The surface this nanobody covers is a largely helical patch on a putative TetR-family transcriptional regulator from Paenibacillaceae. It mixes aliphatic and aromatic side chains with polar and charged ones, and all three of the binder's variable loops (CDRs) reach it.

Target: MTLKSRELMIEGAVKLLGQRGVHAASFTEIMKATGAPRGSIYHHFPEGKDQLVKEAVELAGKRAISFLNTLEGQPAEIVAEKFISLWRMLLSHSNFEMGCSVLAVTVESDSSDLLEQAAAVFQQWSDHLTALLNAGGLDLAKAKGLANVIIASCEGAVAISRAQKSFDTFDMVAEQLLIMIKSVSNPHQETK

Starting binder: QVQLVESGGGLVQAGGSLRLSCVVSGSISGLALMGWYRQAPGKQRELVAAIIDESNINYVDSVKGRFTISKDNAKKTVYLQMNSLKPEDTADYFCNLQGLLFGGEEVWGQGTQVTVSS

The two are predicted to dock like this:
């Protein structure tokens, strides 16, 4: 019961960060979104809003890792395709009302603790995607480069598409990323 | 509280079929990643199949073409159809649910035993 309340508060913060940014992820807004009692919020997050936001960023980071873990053993092209599709689902299931909660912290926060947490999340995503692409057939240096291009491009594509309320930009970016990984995976087929 | 209840395990001869079911009780908020995992004695738990929706399904190589994961949102149930079963498929099979976007905690079922005899 208490654990479910704490998890609901963190989930509410992930959502608010993605929808409205860092300043909207207040205890007041969390109480409205979750129905959590005020005493419970202060009990679970005695260090305040920054503690809640930091844990929300950590949770959002783990969600992408959990999805990546289901792609273990797949060819690099499939890994990239499925990872990119996760970002598309963020837009489709939110009806373009959510961006990435980690990016929201990255661009809006002055807190060194929150920026360090966001940096750790991006590093975790980069490391996991690199490992999957490498296991899926790319040499390590290419896998690392492409992992970072894919992450940065998906972040930008989601941000732009959220503003446009359309998949047009996202789908163009996704197409180019998949062409890029196919080219690196099969260099002797470049003429096709 | 979200809970997962597996059923459908049992003893089957090699070449046979079983259908596992995982019923979700409680509220699922947002998008969820659901999957079947298995653990043979003395081995680490490994992914068998994962599903978000009809366009986002993954299988481990050893079961491709033999196993099918599917989802019935109205019944809040995930199925694993296991065909052409082999003795190496013998394991405890666990259902897993994990929130992806807005969703909540990770939840495991208690498991269901599948034994494939030669």

The structures and binding effects described here are computed, not measured. Residues are numbered sequentially along each chain, not by an antibody scheme. Each round mutates the working design, the best so far, and its mutations are kept only if predicted binding improves.

## Round 1: N56M

In CDR2, N56 hydrogen-bonds to the target's S85 and rests against M89. N56M probably makes a better binder and is kept. Methionine gives up the hydrogen bond but packs against target F67, K82, S85 and M89, suggesting that a long, flexible nonpolar chain fits this spot better.

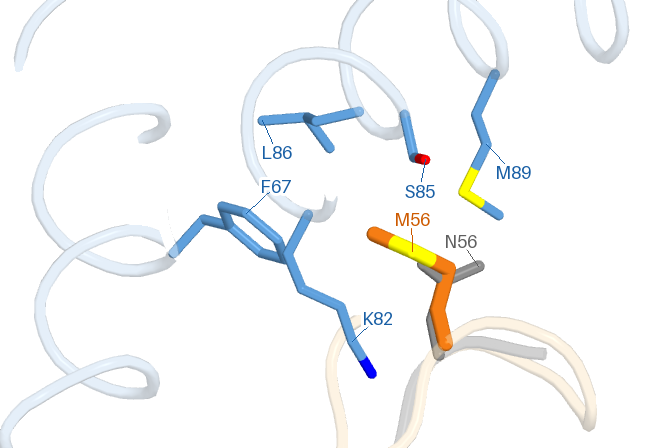
N56M beside target F67, K82, S85 and M89, with the old side chain gray, the new one orange and target residues blue. These views use one predicted model apiece and draw its polar contacts as dashes; the description keeps to bonds found in a majority of the models.

## Round 2: L101I

L101 in CDR3 lies against target L90 and H93, and its backbone hydrogen-bonds to R63. All told, L101I is predicted to bind about as well. Isoleucine retains only L90, so the other contacts seem dispensable or compensated.

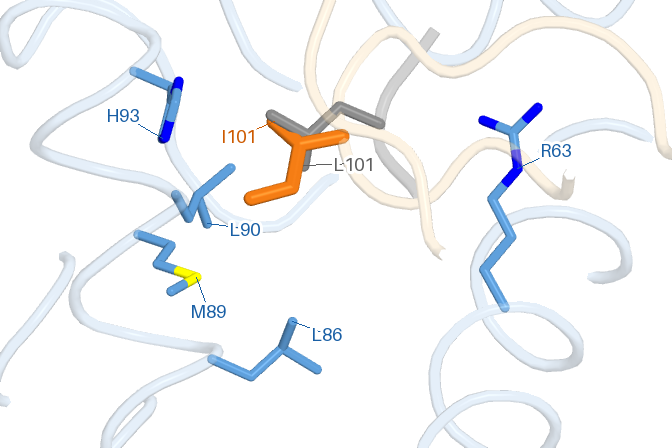
L101I near target R63, L90 and H93.

## Round 3: G99H/F102L

In CDR3, G99 grazes target R63, while F102 covers target K15 and M98. Compared with the working design, G99H/F102L shows little change in predicted affinity. Leucine keeps both partners, and a backbone hydrogen bond to R63 appears at binder H99 as one disappears at L101, plausibly an even exchange.

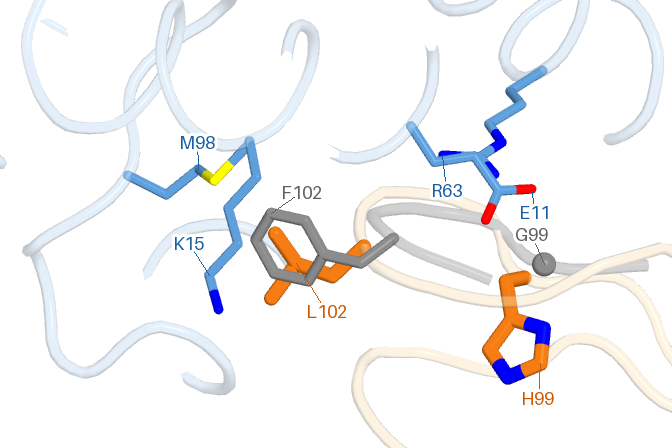
G99H/F102L near target K15, R63 and M98.

## Round 4: G30K/D53T

G30 in CDR1 skims target H93, and D53 in CDR2 skims target M89. G30K/D53T is expected to weaken binding greatly. Lysine finds no lasting partner, and threonine stays peripheral. The damage may be indirect, since binder M56 loses target K82 and binder L101 loses its bond to target R63.

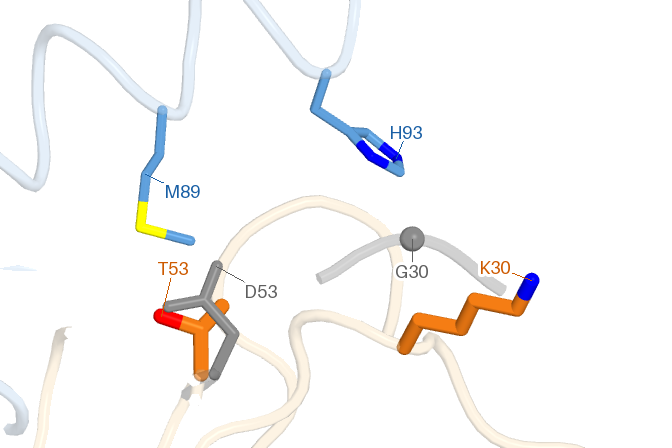
G30K/D53T near target M89 and H93.

## Round 5: L33T/G99L

L33 in CDR1 rests on target T70, and binder G99 brushes target R63. L33T/G99L probably makes a much worse binder. The complex cannot be modelled reliably, so contacts offer no explanation.

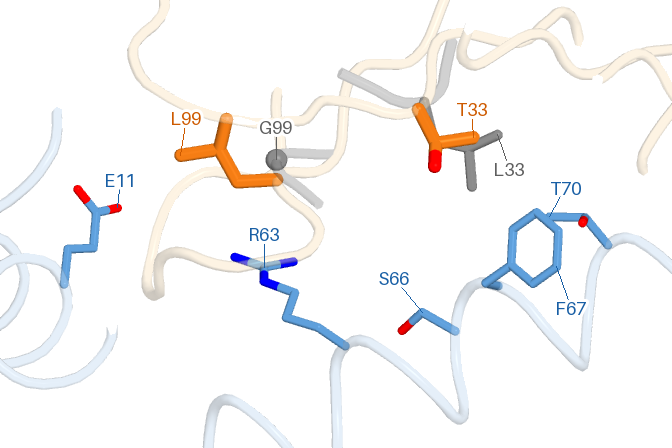
L33T/G99L with target R63, F67 and T70.

## Round 6: L31S/G104P

L31 in CDR1 leans on target M89 and H93, while G104 in CDR3 just reaches target E11 and R63. Overall, L31S/G104P is predicted to bind much as before. Serine hydrogen-bonds to H93, perhaps offsetting the lost packing, and proline remains marginal.

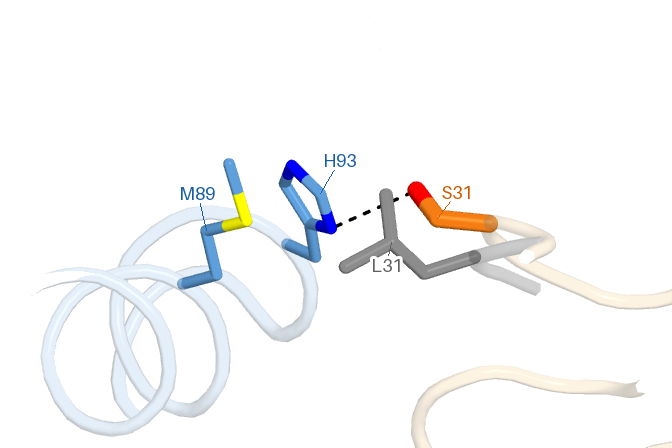
L31S beside target M89 and H93.

## Round 7: L33N/L101Y

Binder L33 contacts target T70, and binder L101 contacts target R63, L90 and H93. Against the working design, L33N/L101Y shows a large loss of predicted affinity. No dependable binding geometry emerges, and neither mutation can be singled out.

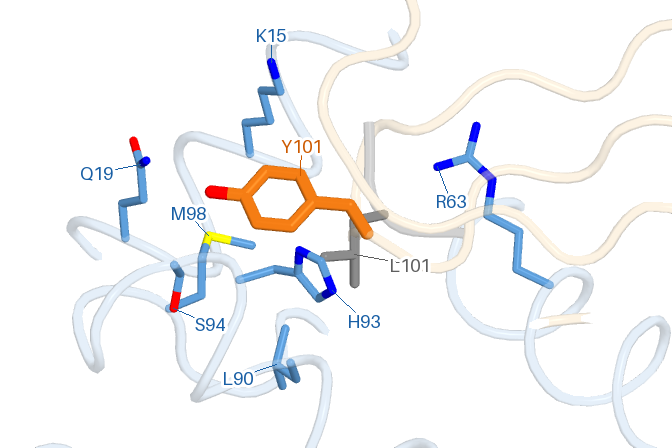
L101Y with target R63, L90, H93 and M98.

## Round 8: I52V/G99T

I52 in CDR2 spans target F67 and M89, while binder G99 grazes target R63. The expectation is that I52V/G99T weakens binding sharply. Threonine gains a backbone hydrogen bond to R63, but valine, one carbon shorter than isoleucine, loses F67. The missing nonpolar contact may be responsible, though a branched residue at 99 could also strain CDR3.

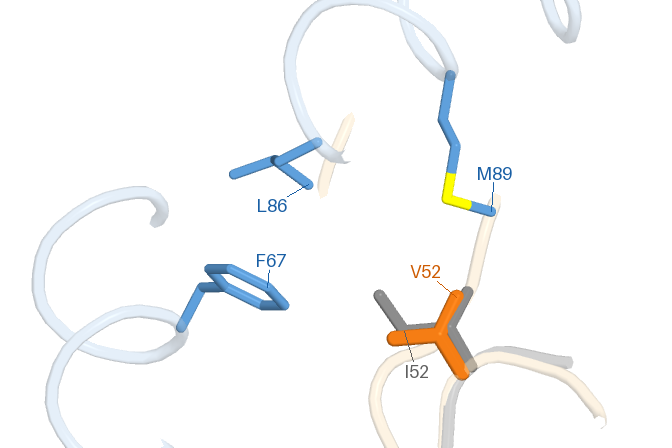
I52V beside target F67, L86 and M89.

## Round 9: F102T

Binder F102 lies over target K15 and M98. F102T is probably neutral for predicted binding. Threonine only brushes these residues and their neighbours, while contacts elsewhere are both gained and lost. The aromatic ring appears unnecessary.

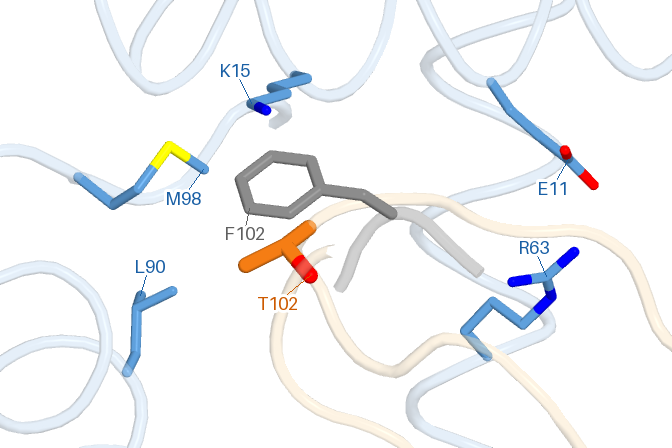
F102T near target E11, K15 and M98.

## Round 10: G99W/F102N

Binder G99 still skims target R63, and F102 still covers target K15 and M98. All told, G99W/F102N is predicted to bind more strongly and becomes the working design. The backbones of W99 and N102 hydrogen-bond to target R63 and E11, respectively. Binder L100 now meets target F67 and binder L101 meets target M98, though two hydrogen bonds elsewhere disappear. The pair may seat CDR3 better on the nonpolar surface.

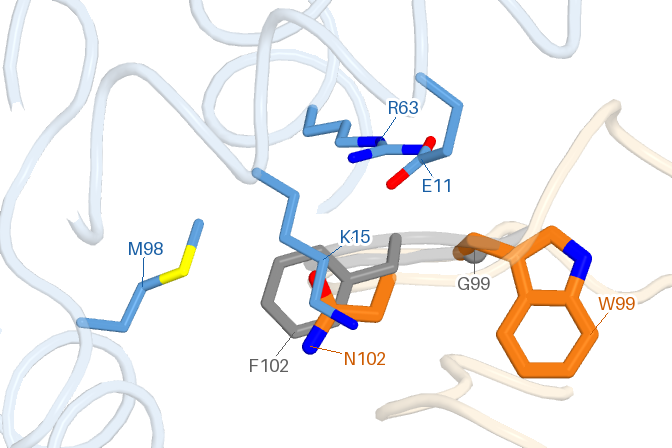
G99W/F102N near target E11, K15, R63 and M98.

## Round 11: I52L/Y59F

In CDR2, I52 packs against target F67 and M89, and the Y59 backbone hydrogen-bonds to target Q74. Relative to the working design, I52L/Y59F shows a steep drop in computed affinity. Leucine keeps both partners, but F59 loses steady contact and binder L33 leaves target T70. Since the lost bond involves the backbone, a shift in the binder's seating seems plausible.

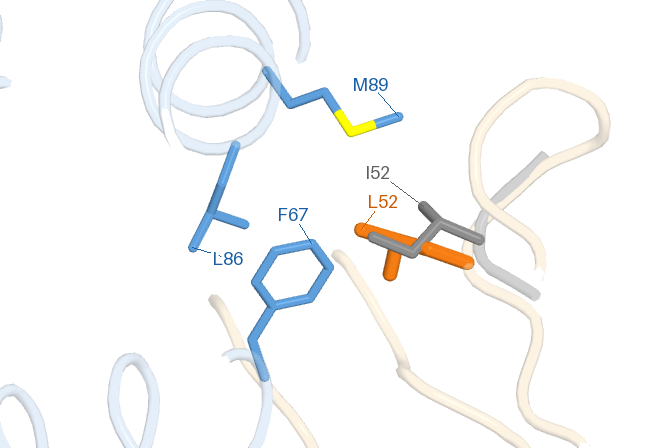
I52L beside target F67, L86 and M89.

## Round 12: G30Q/S55P

Binder G30 lightly touches target H93, as S55 in CDR2 does target K82 and M89. G30Q/S55P probably yields a far worse binder. Its placement is too uncertain to read contacts from. Removing glycine and adding proline both restrict the backbone, which might distort these loops.

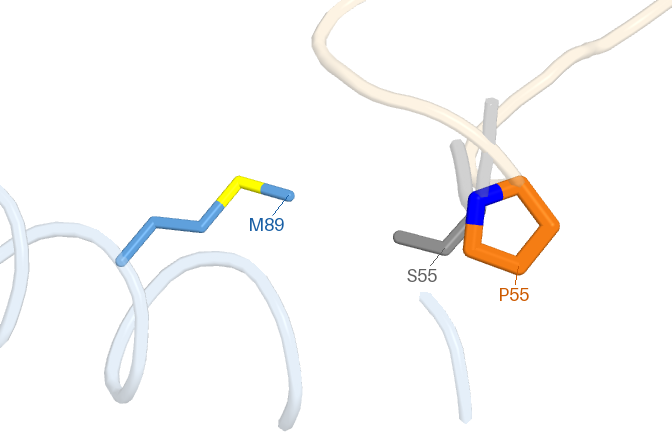
S55P near target M89, superimposed on the earlier design's pose.

## Round 13: M56I/Y59L

Binder M56 nestles among target F67, K82, S85 and M89, and binder Y59 bonds through its backbone to target Q74. Taken together, M56I/Y59L is predicted to bind much more weakly. Isoleucine merely grazes K82, and leucine merely grazes Q74. A shorter, branched chain may lack methionine's reach, although either mutation could contribute.

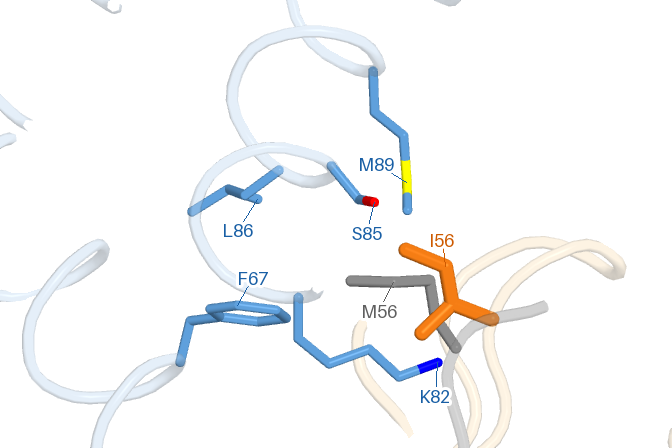
M56I beside target F67, K82, S85 and M89.

## Round 14: L33Q/L101V

Binder L33 rests on target T70, and binder L101 on target L90, H93 and M98. Compared with the working design, L33Q/L101V shows a gain in predicted affinity and is carried forward. Valine keeps the same partners, while glutamine packs against target F67 and T70 and hydrogen-bonds to T70. Glutamine may have reach that threonine and asparagine lack here, but none of the three is tested alone.

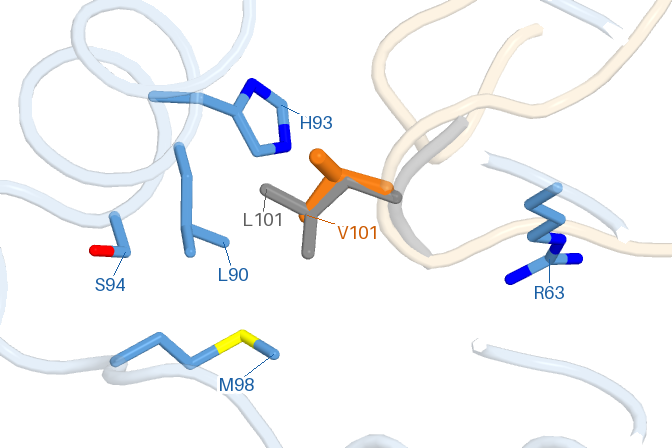
L101V near target L90, H93 and M98.

## Round 15: V101W/N102V

Binder V101 contacts target L90, H93 and M98, while N102 now only brushes target E11, K15 and nearby residues. V101W/N102V is expected to strengthen binding and is kept. Tryptophan packs against target L86, W87 and L90, hydrogen-bonds to the L86 backbone, and bonds to R63 through its own backbone. Valine restores packing on target K15 and M98. The indole's broad face and NH donor plausibly suit this site, though the gain belongs to the pair.

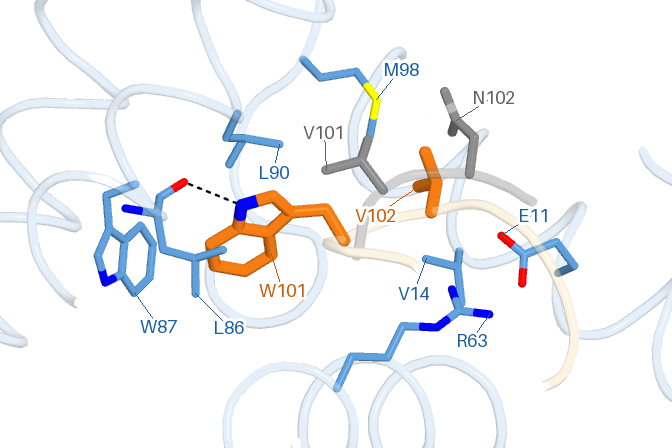
V101W/N102V among target R63, L86, W87, L90 and M98.

## Round 16: I57V

I57 in CDR2 hydrogen-bonds through its backbone to target K82. I57V is probably a neutral change. Valine preserves the bond, likely because its similar branching supports the same backbone shape.

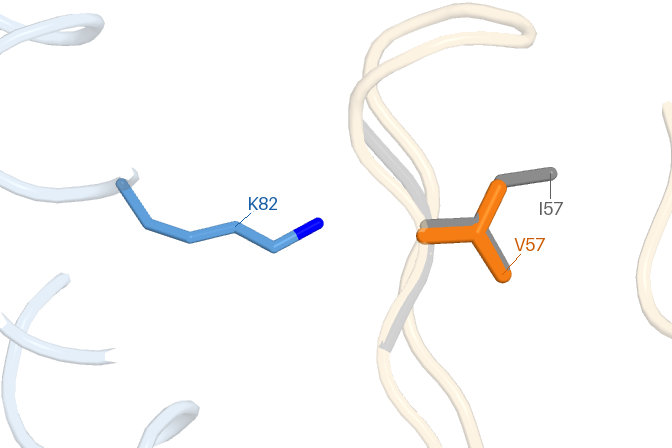
I57V beside target K82.

## Round 17: S29F/I57P

S29 in CDR1 has no lasting target contact, while binder I57 makes its backbone bond to target K82. On balance, S29F/I57P is predicted to bind more weakly. Phenylalanine finds no partner, and proline, which lacks a backbone NH, loses the bond. Binder M56 gains a backbone bond to K82 but stops packing against target F67, K82 and S85, suggesting a local distortion of CDR2.

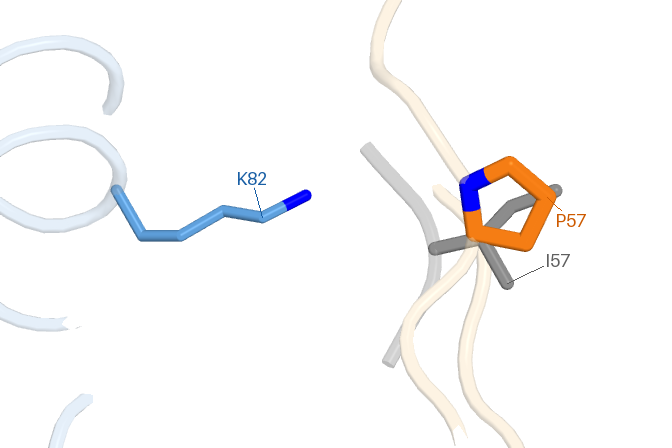
I57P beside target K82.

## Round 18: N58Y/G103T

N58 in CDR2 hydrogen-bonds to the backbone of target T70, and the G103 backbone in CDR3 bonds to target E11. Against the working design, N58Y/G103T shows a large loss of predicted affinity. Added bulk could crowd either site, but without a trustworthy model of the complex this remains conjecture.

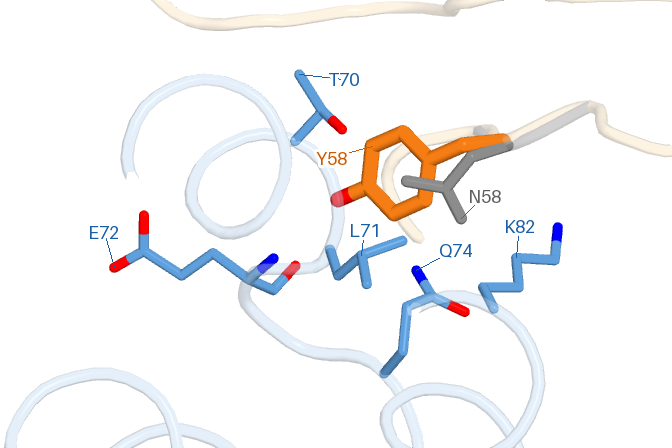
N58Y near target T70, Q74 and K82, superimposed on the earlier design's pose.

## The resulting interface

The best design is the one from round 15, predicted to bind far better than the start. Its net mutations are L33Q/N56M/G99W/L101W/F102V.

Final binder: QVQLVESGGGLVQAGGSLRLSCVVSGSISGLAQMGWYRQAPGKQRELVAAIIDESMINYVDSVKGRFTISKDNAKKTVYLQMNSLKPEDTADYFCNLQWLWVGGEEVWGQGTQVTVSS

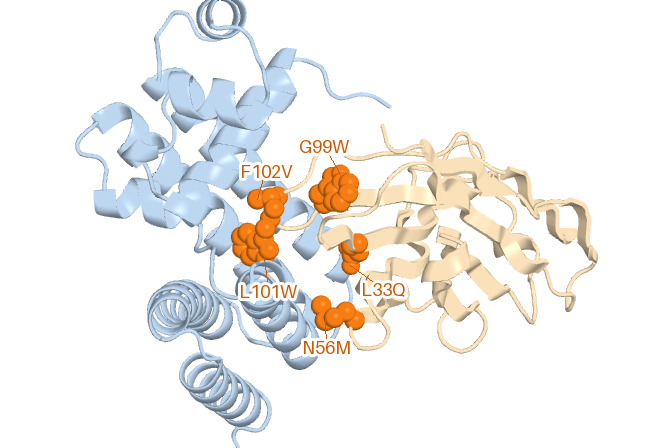
The final complex, with the target pale blue, the binder pale orange and side chains that differ from the start as orange spheres.

The predictions favor broad coverage of the target's nonpolar F67, L86, W87, M89 and L90. On the binder, that means methionine at 56, the only gain isolated by a single mutation, alongside isoleucine at 52, leucine at 100 and tryptophan at 101. They also favor a long polar side chain, glutamine, at 33 to meet target T70, and backbones at binder 57, 59, 103 and 104 placed to hydrogen-bond with target K82, Q74, E11 and R63, respectively. Binder position 102 accepts varied side chains, and 99 has room for tryptophan.

The predictions disfavor variants with threonine or asparagine at 33, isoleucine at 56, proline at 55 or 57, added bulk at 58 and 103, or replacements of binder G30, I52 or Y59. Each of these cautions rests on paired mutations, so it marks a risk without establishing a cause.